An arginine on one of the target's helices stood out at this binding site, where a cluster of the starting binder's acidic side chains gathered around it. The target was a bacterial CGGC domain-containing protein, and the binder was a 72-residue minibinder that faced it with two helices.

Target sequence: MVKVGIIRCQQTEDTCPGTSCFVARDHGAAHFQPLGETSVVGFVSCGGCSGRRAVQRAQLLARKGAEVIMLSTCMVRGSYGGTMTCPYIGPMREAIERVTGLPIVNGTH

Starting binder: MSEAERKARLLRKLRRMKRQQAEFRQFVMTTVIPLEEKGELSPEMERKVDEEERRHQELVREMYRIERELEQ

A model of the two together, with the target as the first chain:
């Protein structure tokens, strides 16, 4: 069973409580499919635009036992059908990988 | 104003905002995060970064709003 930590976009919290991420996890679908059985150790927002706090939160998820960090689809593909992705996604992903040493999955659903 | 003129104005605004965002992104990634990793981010710099992050959260929110408006 793979322990995953999920980071989602803070900008969309008022309209999306993460339902699609957990549906995908429950069915072993989309980006969860290659991981097999998973246990979600935490589901947190990025903490705001720049991604600085997301790096800190990824370290916390790692300390709580996450073996993989998943960046939610709302961050990777953007909100509202994917016309604008998180503008910090590339450097954020690189920093998270550097400070945690964990593999990064680019999406959830 | 015509639909084409409205969209052109929104696109120019969005391009300016994207440039603003890219400058802050570079600062955060090349300066702030490395200092935090070394434990060398001063309290003064941290306060300035926090304030600027709040402004950039608003900037990104407005960018999303403009993107949605352009889709109409």
């Amino acid at each position: 069973m793979v322990k995953v930590g999920i980071i989602r976009c803070q900008q969309t919290e008022d309209t999306c409580p993460g339902t699609s991420c957990f549906v995908a996890r429950d069915h072993g679908a989309a980006h969860f499919q290659p991981l097999g059985e998973t246990s979600v150790v935490g589901f947190v927002s990025c903490g705001g635009c720049s991604g600085r706090r997301a790096v800190q939160r990824a370290q916390l998820l790692a300390r709580k036992g996450a073996e993989v960090i998943m960046l939610s689809t709302c961050m990777v593909r953007g909100s509202y059908g994917g016309t604008m992705t998180c503008p910090y996604i590339g450097p954020m992903r690189e920093a998270i990988e550097r400070v945690t040493g964990l593999p990064i999955v680019n999406g959830t659903h | 104003m015509s639909e084409a003129e409205r969209k052109a104005r929104l696109l120019r605004k969005l391009r300016r905002m994207k440039r603003q965002q890219a400058e802050f992104r570079q600062f955060v990634m090349t300066t702030v995060i490395p200092l935090e990793e070394k434990g060398e981010l001063s309290p003064e710099m941290e306060r300035k970064v926090d304030e600027e992050e709040r402004r950039h959260q608003e900037l990104v929110r407005e960018m999303y709003r403009i993107e949605r408006e352009l889709e109409q």

That arginine was Arg52, met by the binder's Glu36, Asp50 and Glu53. Nearby lay a target loop carrying Cys49 and Ser50, a largely nonpolar patch formed by Pro87, Tyr88 and Pro91, and a stretch of loop around Met84. Every structure and every verdict on binding below was computed, and none was measured in an experiment. Each trial changed binder residues in the current lead, the best design up to that point, and was compared with it.

## Trial 1: Two sites on helix 2

H56M/Y64W was favored by the calculation and became the current lead. The binder's His56 had only grazed the target, whereas methionine settled against the target's Tyr88. Tyr64 had leaned on the target's Met84; the larger tryptophan also reached Gln11 and Thr85 and hydrogen-bonded to the Thr85 backbone. Its broad ring and NH donor plausibly suited this loop, though the pair shared the credit.

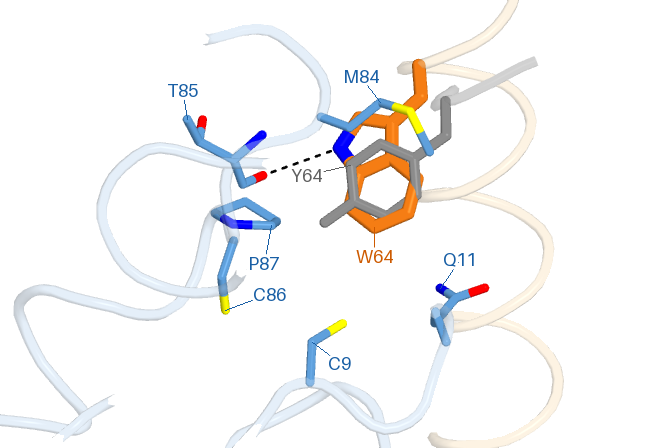
Y64W beside the target's Gln11, Met84 and Thr85, with the old side chain in gray, the new one in orange and target residues in blue. Here and below, any dashes link polar atoms that lie close in one sampled model; the text goes by what most predictions agree on, which may be fewer bonds.

## Trial 2: Along helix 1

F24L/R25M/I33W was expected to reduce affinity sharply. In the lead, Phe24 rested against the target's Ser50, Arg25 hydrogen-bonded to the backbone of its Pro87, and Ile33 lay against its Arg52. The variant could not be placed on the target with confidence, so there were no new contacts to interpret. Crowding by the bulky tryptophan was one possible cause.

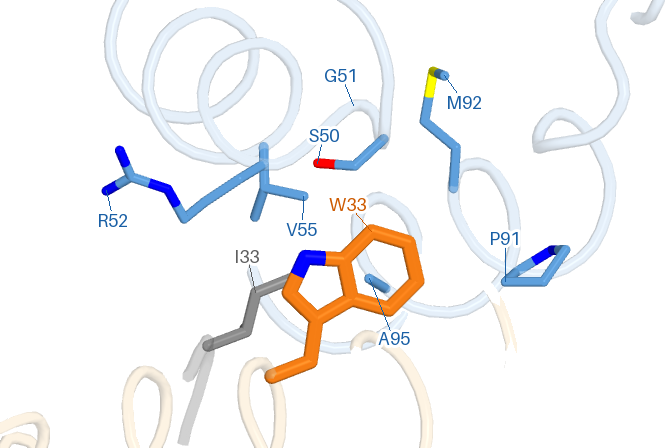
I33W among the target's Arg52, Val55, Pro91 and Ala95.

## Trial 3: Both ends of helix 2

The calculation strongly disfavored V49G/D50E/R68M. The binder's Val49 had touched the target's Arg52, and its Asp50 had formed salt bridges with Arg52 and Arg53, while Arg68 made only glancing contact. Again no reliable bound structure emerged. Glycine tends to loosen helices and glutamate holds its charge farther out than aspartate, so either might have upset the arginine site.

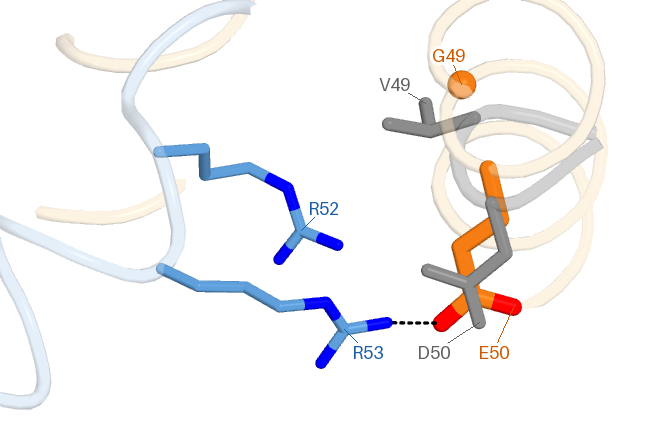
D50E and V49G next to the target's Arg52 and Arg53.

## Trial 4: An aromatic ring at position 46

E46F was expected to reduce affinity. Both the old glutamate and the new phenylalanine merely brushed the target's Arg52. The binder's Glu53 even gained a salt bridge to the target's Arg53, so the contacts did not explain the decline. Removing negative charge near the arginines may have mattered.

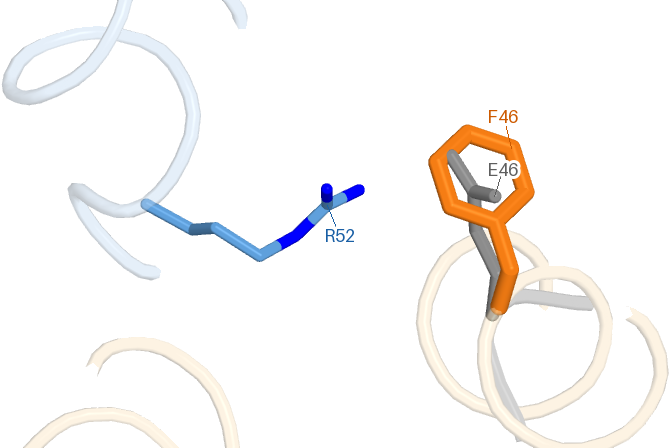
E46F near the target's Arg52.

## Trial 5: Positions 24, 33 and 61

F24L/I33V/R61D was disfavored by the calculation. Leucine lost the contact that Phe24 had made with the target's Ser50, and aspartate lost Arg61's hydrogen bond to the target's Gln11. Val33 still met the target's Arg52 and added Val55. The two shortened side chains that fell out of reach seemed the likelier culprits, but neither was tested alone.

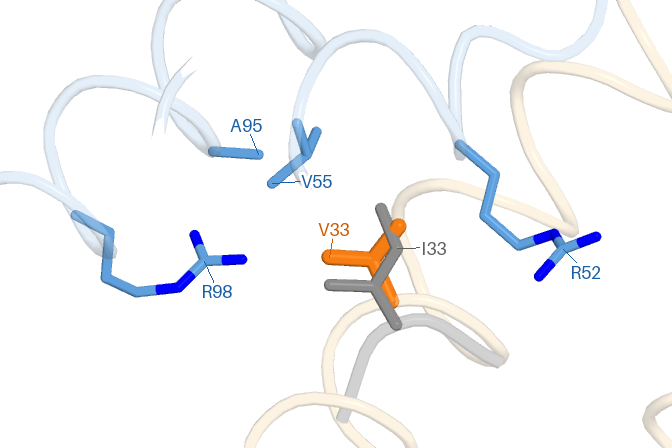
I33V with the target's Arg52, Val55, Ala95 and Arg98.

## Trial 6: A shorter acid at position 46

E46D left predicted affinity about the same, and the lead stayed as it was. Aspartate formed a salt bridge with the target's Arg52, which glutamate had hardly reached, but the binder's Glu53 gave up its own bridge to that residue. The arginine appeared simply to have exchanged partners.

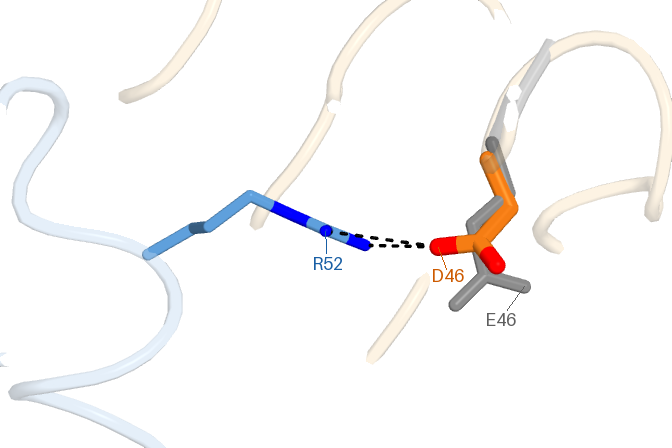
E46D beside the target's Arg52.

## Trial 7: Two methionines and an alanine

With Q21M/F24M/E36A, affinity was expected to fall. Met21 touched the target's Pro87 and Tyr88 just as glutamine had, while Met24 found no lasting partner. Alanine removed Glu36's salt bridge to the target's Arg52 and its hydrogen bond to the target's Gln56. Those polar links were probably costly to lose, although the trial did not isolate them.

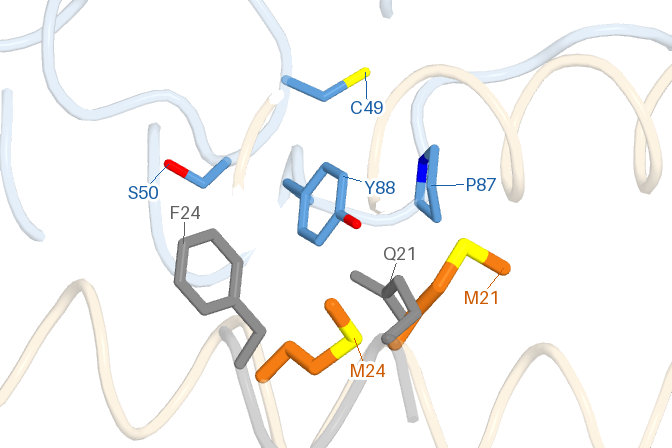
Q21M and F24M facing the target's Cys49, Ser50, Pro87 and Tyr88.

## Trial 8: Smaller polar side chains

The calculation had no real preference between R25S/E53D/Q57T and the lead, which was retained. Ser25 kept Arg25's contact with the target's Tyr88 but not those with Pro87 and Pro91. Asp53 preserved glutamate's bonds to the target's Ser50 and Arg52. Thr57 held glutamine's contacts and added a hydrogen bond to the target's Cys49 backbone. The shorter residues apparently did enough of the same work.

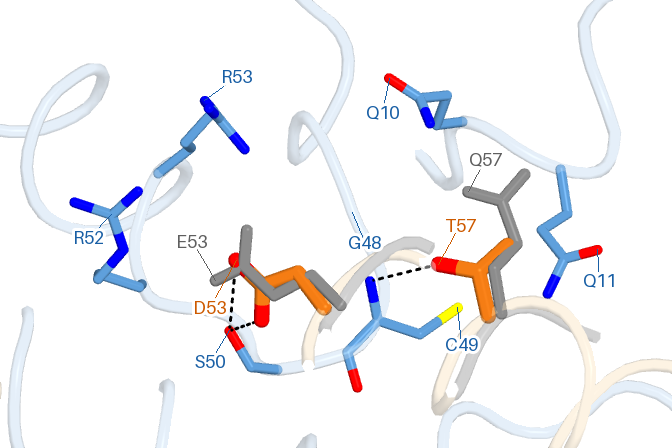
Q57T and E53D near the target's Gln11, Cys49, Ser50 and Arg52.

## Trial 9: The binder's C-terminus

E71N made no appreciable difference to predicted affinity and was not kept. Glutamate had skimmed the target's Thr83, and asparagine made no consistent contact. There was seemingly little to lose at this edge.

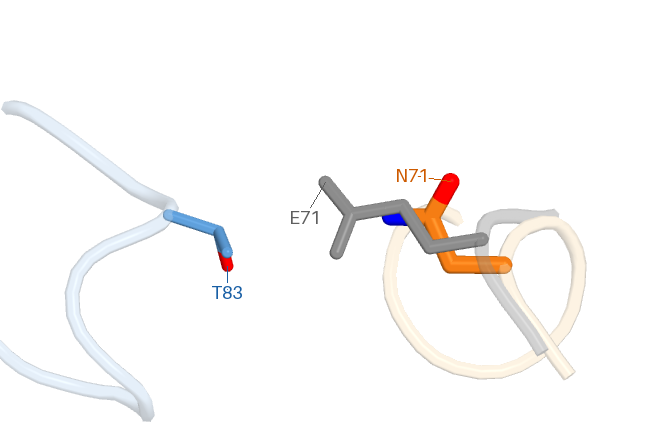
E71N near the target's Thr83.

## Trial 10: A branched side chain at position 64

W64I was disfavored by the calculation. Isoleucine stayed against the target's Met84 and picked up Tyr80, but it abandoned Gln11 and Thr85 and could not supply tryptophan's hydrogen bond. This single change suggested that being hydrophobic was not enough here, and that reach and a donor group counted too.

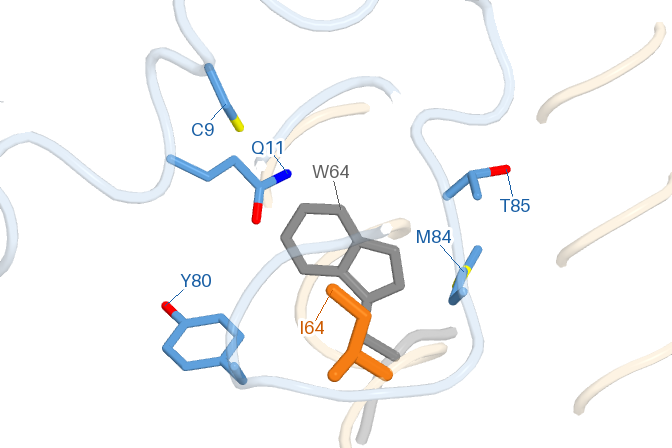
W64I with the target's Gln11, Tyr80, Met84 and Thr85.

## Trial 11: The end of helix 1

I33M/E37Y was expected to weaken binding. At position 33, contact shifted from the target's Arg52 to its Val55. Glu37 had formed a salt bridge with the target's Arg98 and rested against Val99, whereas tyrosine made only faint contacts. Losing the charge pair was a plausible cause, with methionine's share unknown.

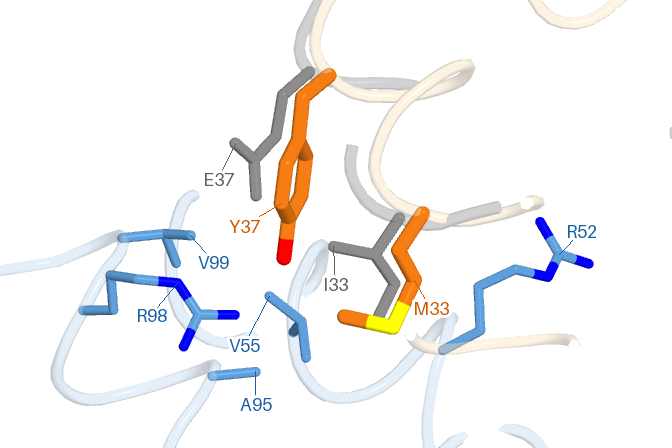
I33M and E37Y near the target's Arg52, Val55, Arg98 and Val99.

## Trial 12: An amide at position 24

F24N was expected to enhance affinity, and it was carried forward. Phenylalanine had lain against the target's Ser50; asparagine instead nestled against Tyr88 and hydrogen-bonded to it. The binder's Gln21 and Gln57 also gained hydrogen bonds to the target backbone, at Pro87 and Cys49 respectively. Leucine and methionine had found no firm partner here, so the polar group probably mattered more than simply removing the ring.

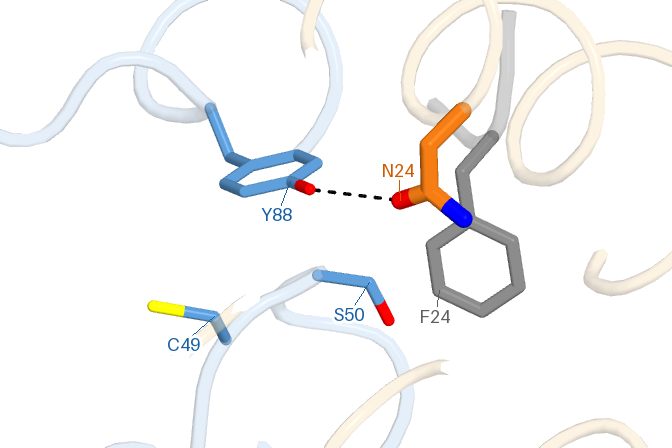
F24N among the target's Cys49, Ser50 and Tyr88.

## Trial 13: Polar residues at 49 and 64

The calculation disfavored V49D/W64N. The binder's Asp49 kept valine's contact with the target's Arg52 and added a salt bridge. Asn64, however, touched only the target's Met84, losing Gln11 and Thr85. As with isoleucine, the smaller residue apparently could not span the loop, and the extra charge pair did not rescue the design.

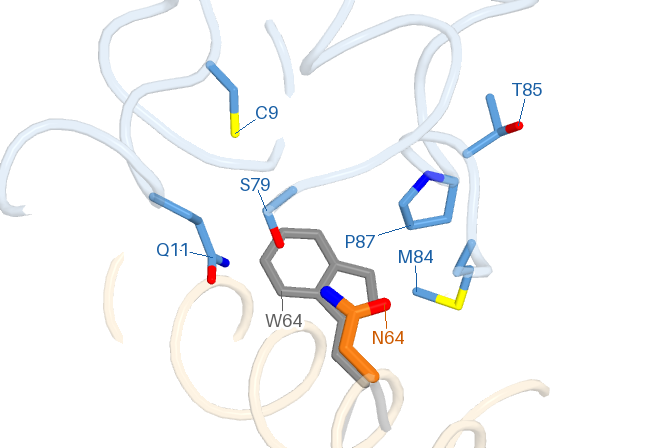
W64N beside the target's Gln11, Met84 and Thr85.

## Trial 14: The middle of helix 1

M29Y was strongly favored by the calculation and became the current lead. Methionine had touched just the target's Pro91. Tyrosine spread across Pro91, Met92 and Ala95 and hydrogen-bonded to the Ser50 backbone, while the binder's Glu53 lost its bond to that serine. The fit likely came from pairing a ring for the nonpolar surface with a hydroxyl for the neighboring loop.

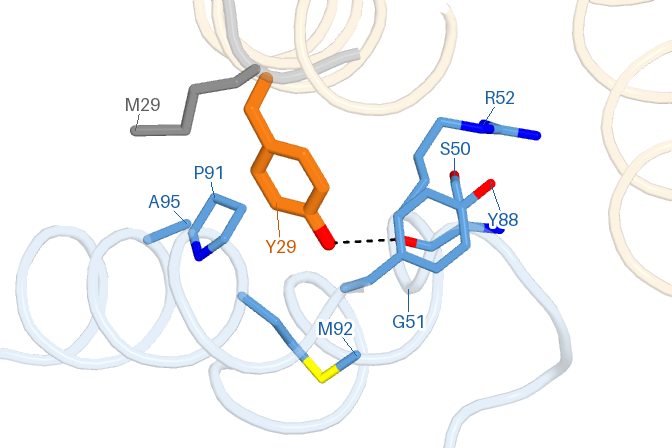
M29Y with the target's Ser50, Pro91, Met92 and Ala95.

## Trial 15: Positions 25 and 56

For R25W/M56V, the expectation was reduced affinity. Tryptophan kept arginine's contacts with the target's Tyr88 and Pro91 but dropped the hydrogen bond to Pro87. The binder's Val56 sat more firmly against the target's Cys49 and Tyr88 than methionine had. Serine had shed the same bond in trial 8 without a net penalty, so the contacts gave no clear explanation.

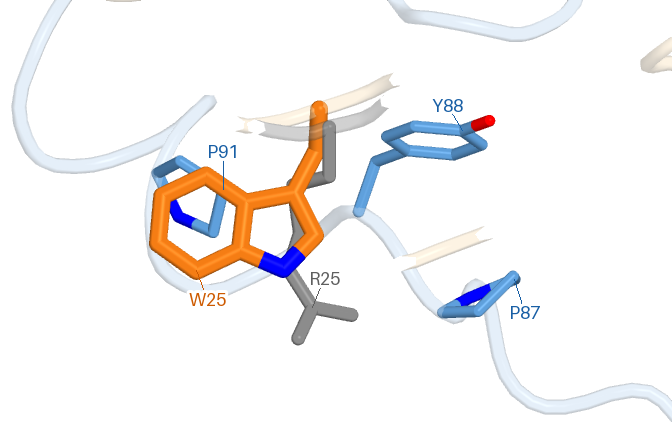
R25W against the target's Pro87, Tyr88 and Pro91.

## Trial 16: Near the binder's N-terminus

R9M was neither favored nor disfavored by the calculation, and the lead stood. This helix 1 position lay away from the interface, and neither side chain engaged the target.

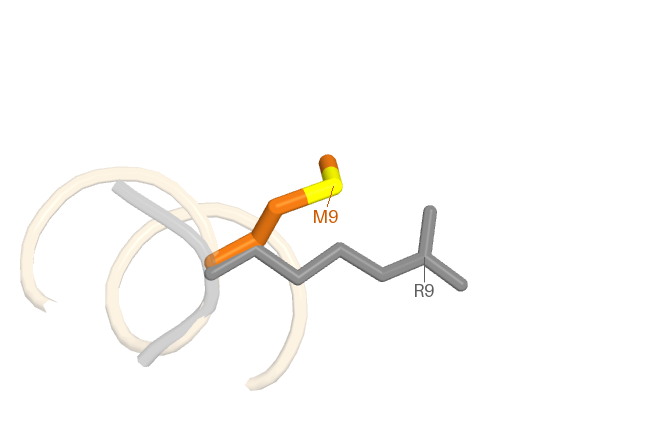
R9M, with no target residue close enough to be drawn.

## Trial 17: Changes on both helices

R25S/L59V/E67K was expected to enhance affinity, and all three changes entered the lead. Ser25 again kept only the contact with the target's Tyr88, and position 59 remained out of contact. Lys67 reached the target's Thr83, which glutamate had not, and the binder's Glu71 joined it there. A snugger fit at the end of helix 2 may have helped, but no single change could claim the gain.

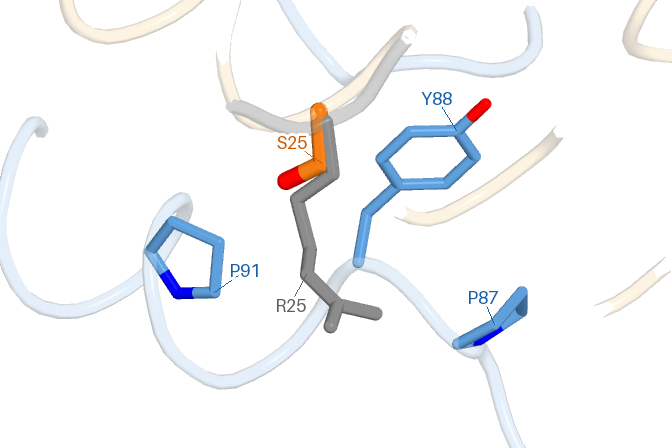
R25S near the target's Pro87, Tyr88 and Pro91.

## Trial 18: Trimming positions 29 and 60

Y29F/V60A was heavily disfavored by the calculation. Phenylalanine touched more of the target than tyrosine had, but without a hydroxyl it lost the hydrogen bond to the Ser50 backbone. Alanine gave up Val60's close fit against the target's Cys49 and Pro87. The binder's Gln21, Asn24 and Ile33 also lost interactions. Either change could have unsettled the interface, and the broader ring contact did not compensate.

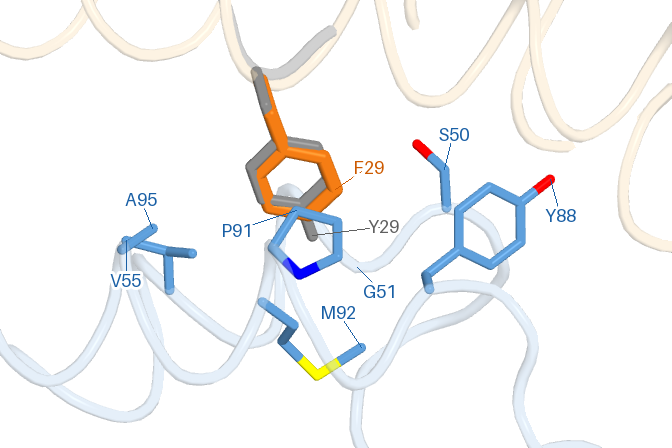
Y29F among the target's Ser50, Tyr88, Pro91, Met92 and Ala95.

## Trial 19: Hydroxyl groups on helix 2

V60T/R68Y was expected to reduce affinity. Threonine retained valine's contacts with the target's Cys49 and Pro87, though it brought a polar group into a nonpolar spot. Tyr68 kept arginine's contact with the target's Tyr80 but lost Thr83, as did the binder's Lys67 and Glu71. Either effect might have been responsible.

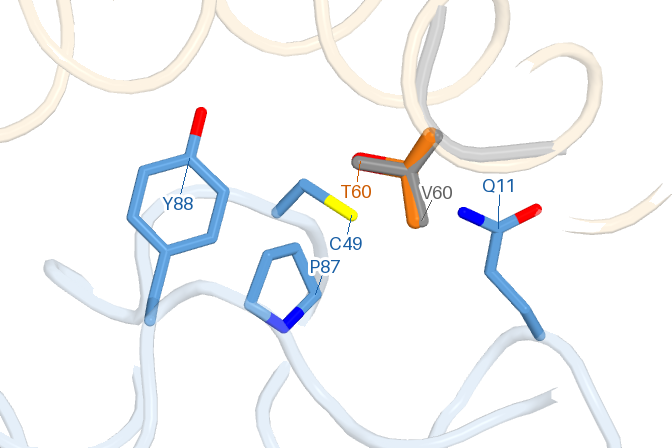
V60T with the target's Gln11, Cys49, Pro87 and Tyr88.

## The final design

The best design was the lead from trial 17, which carried F24N/S25 in place of the original Phe24 and Arg25, together with M29Y/H56M/L59V/Y64W/E67K. The calculation favored it by a wide margin over the start and modelled its interface with confidence.

Final binder: MSEAERKARLLRKLRRMKRQQAENSQFVYTTVIPLEEKGELSPEMERKVDEEERRMQEVVREMWRIKRELEQ

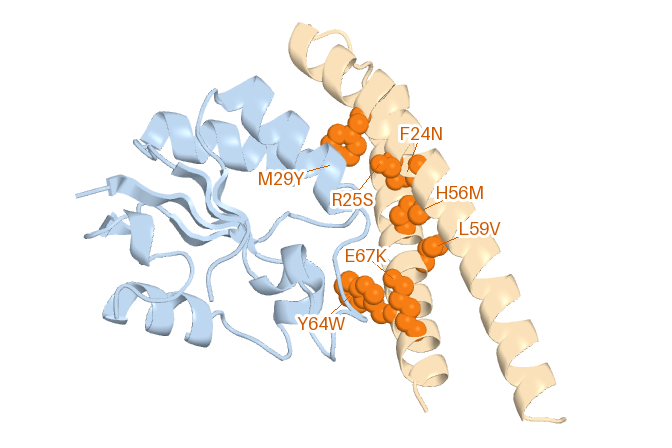
The whole final complex, with the target in pale blue, the binder in pale orange and side chains that differ from the start as orange spheres.

## What the target wanted

The predictions favored side chains that combined close packing with a hydrogen bond. The clearest cases were the binder's Tyr29, covering the target's Pro91, Met92 and Ala95 while bonding to the Ser50 backbone; Trp64, spanning Gln11 and Met84 while bonding to the Thr85 backbone; and the small, polar Asn24 at the target's Tyr88.

Around these, favored designs kept acids at binder positions 36, 50 and 53 for the target's Arg52 and Arg53, and at 37 for Arg98. They also kept nonpolar Ile33 and Val49 beside Arg52, Val60 against Cys49 and Pro87, and polar Gln21, Gln57 and Arg61 as hydrogen-bonding partners. Much of this evidence came from combined changes and was therefore less certain.

The predictions argued against shrinking Trp64, replacing acids near the arginines with uncharged residues, and putting a purely hydrophobic side chain at position 24. Removing the Tyr29 hydroxyl and altering Val60 also looked risky, while another salt bridge to Arg52 brought no evident gain in predicted affinity.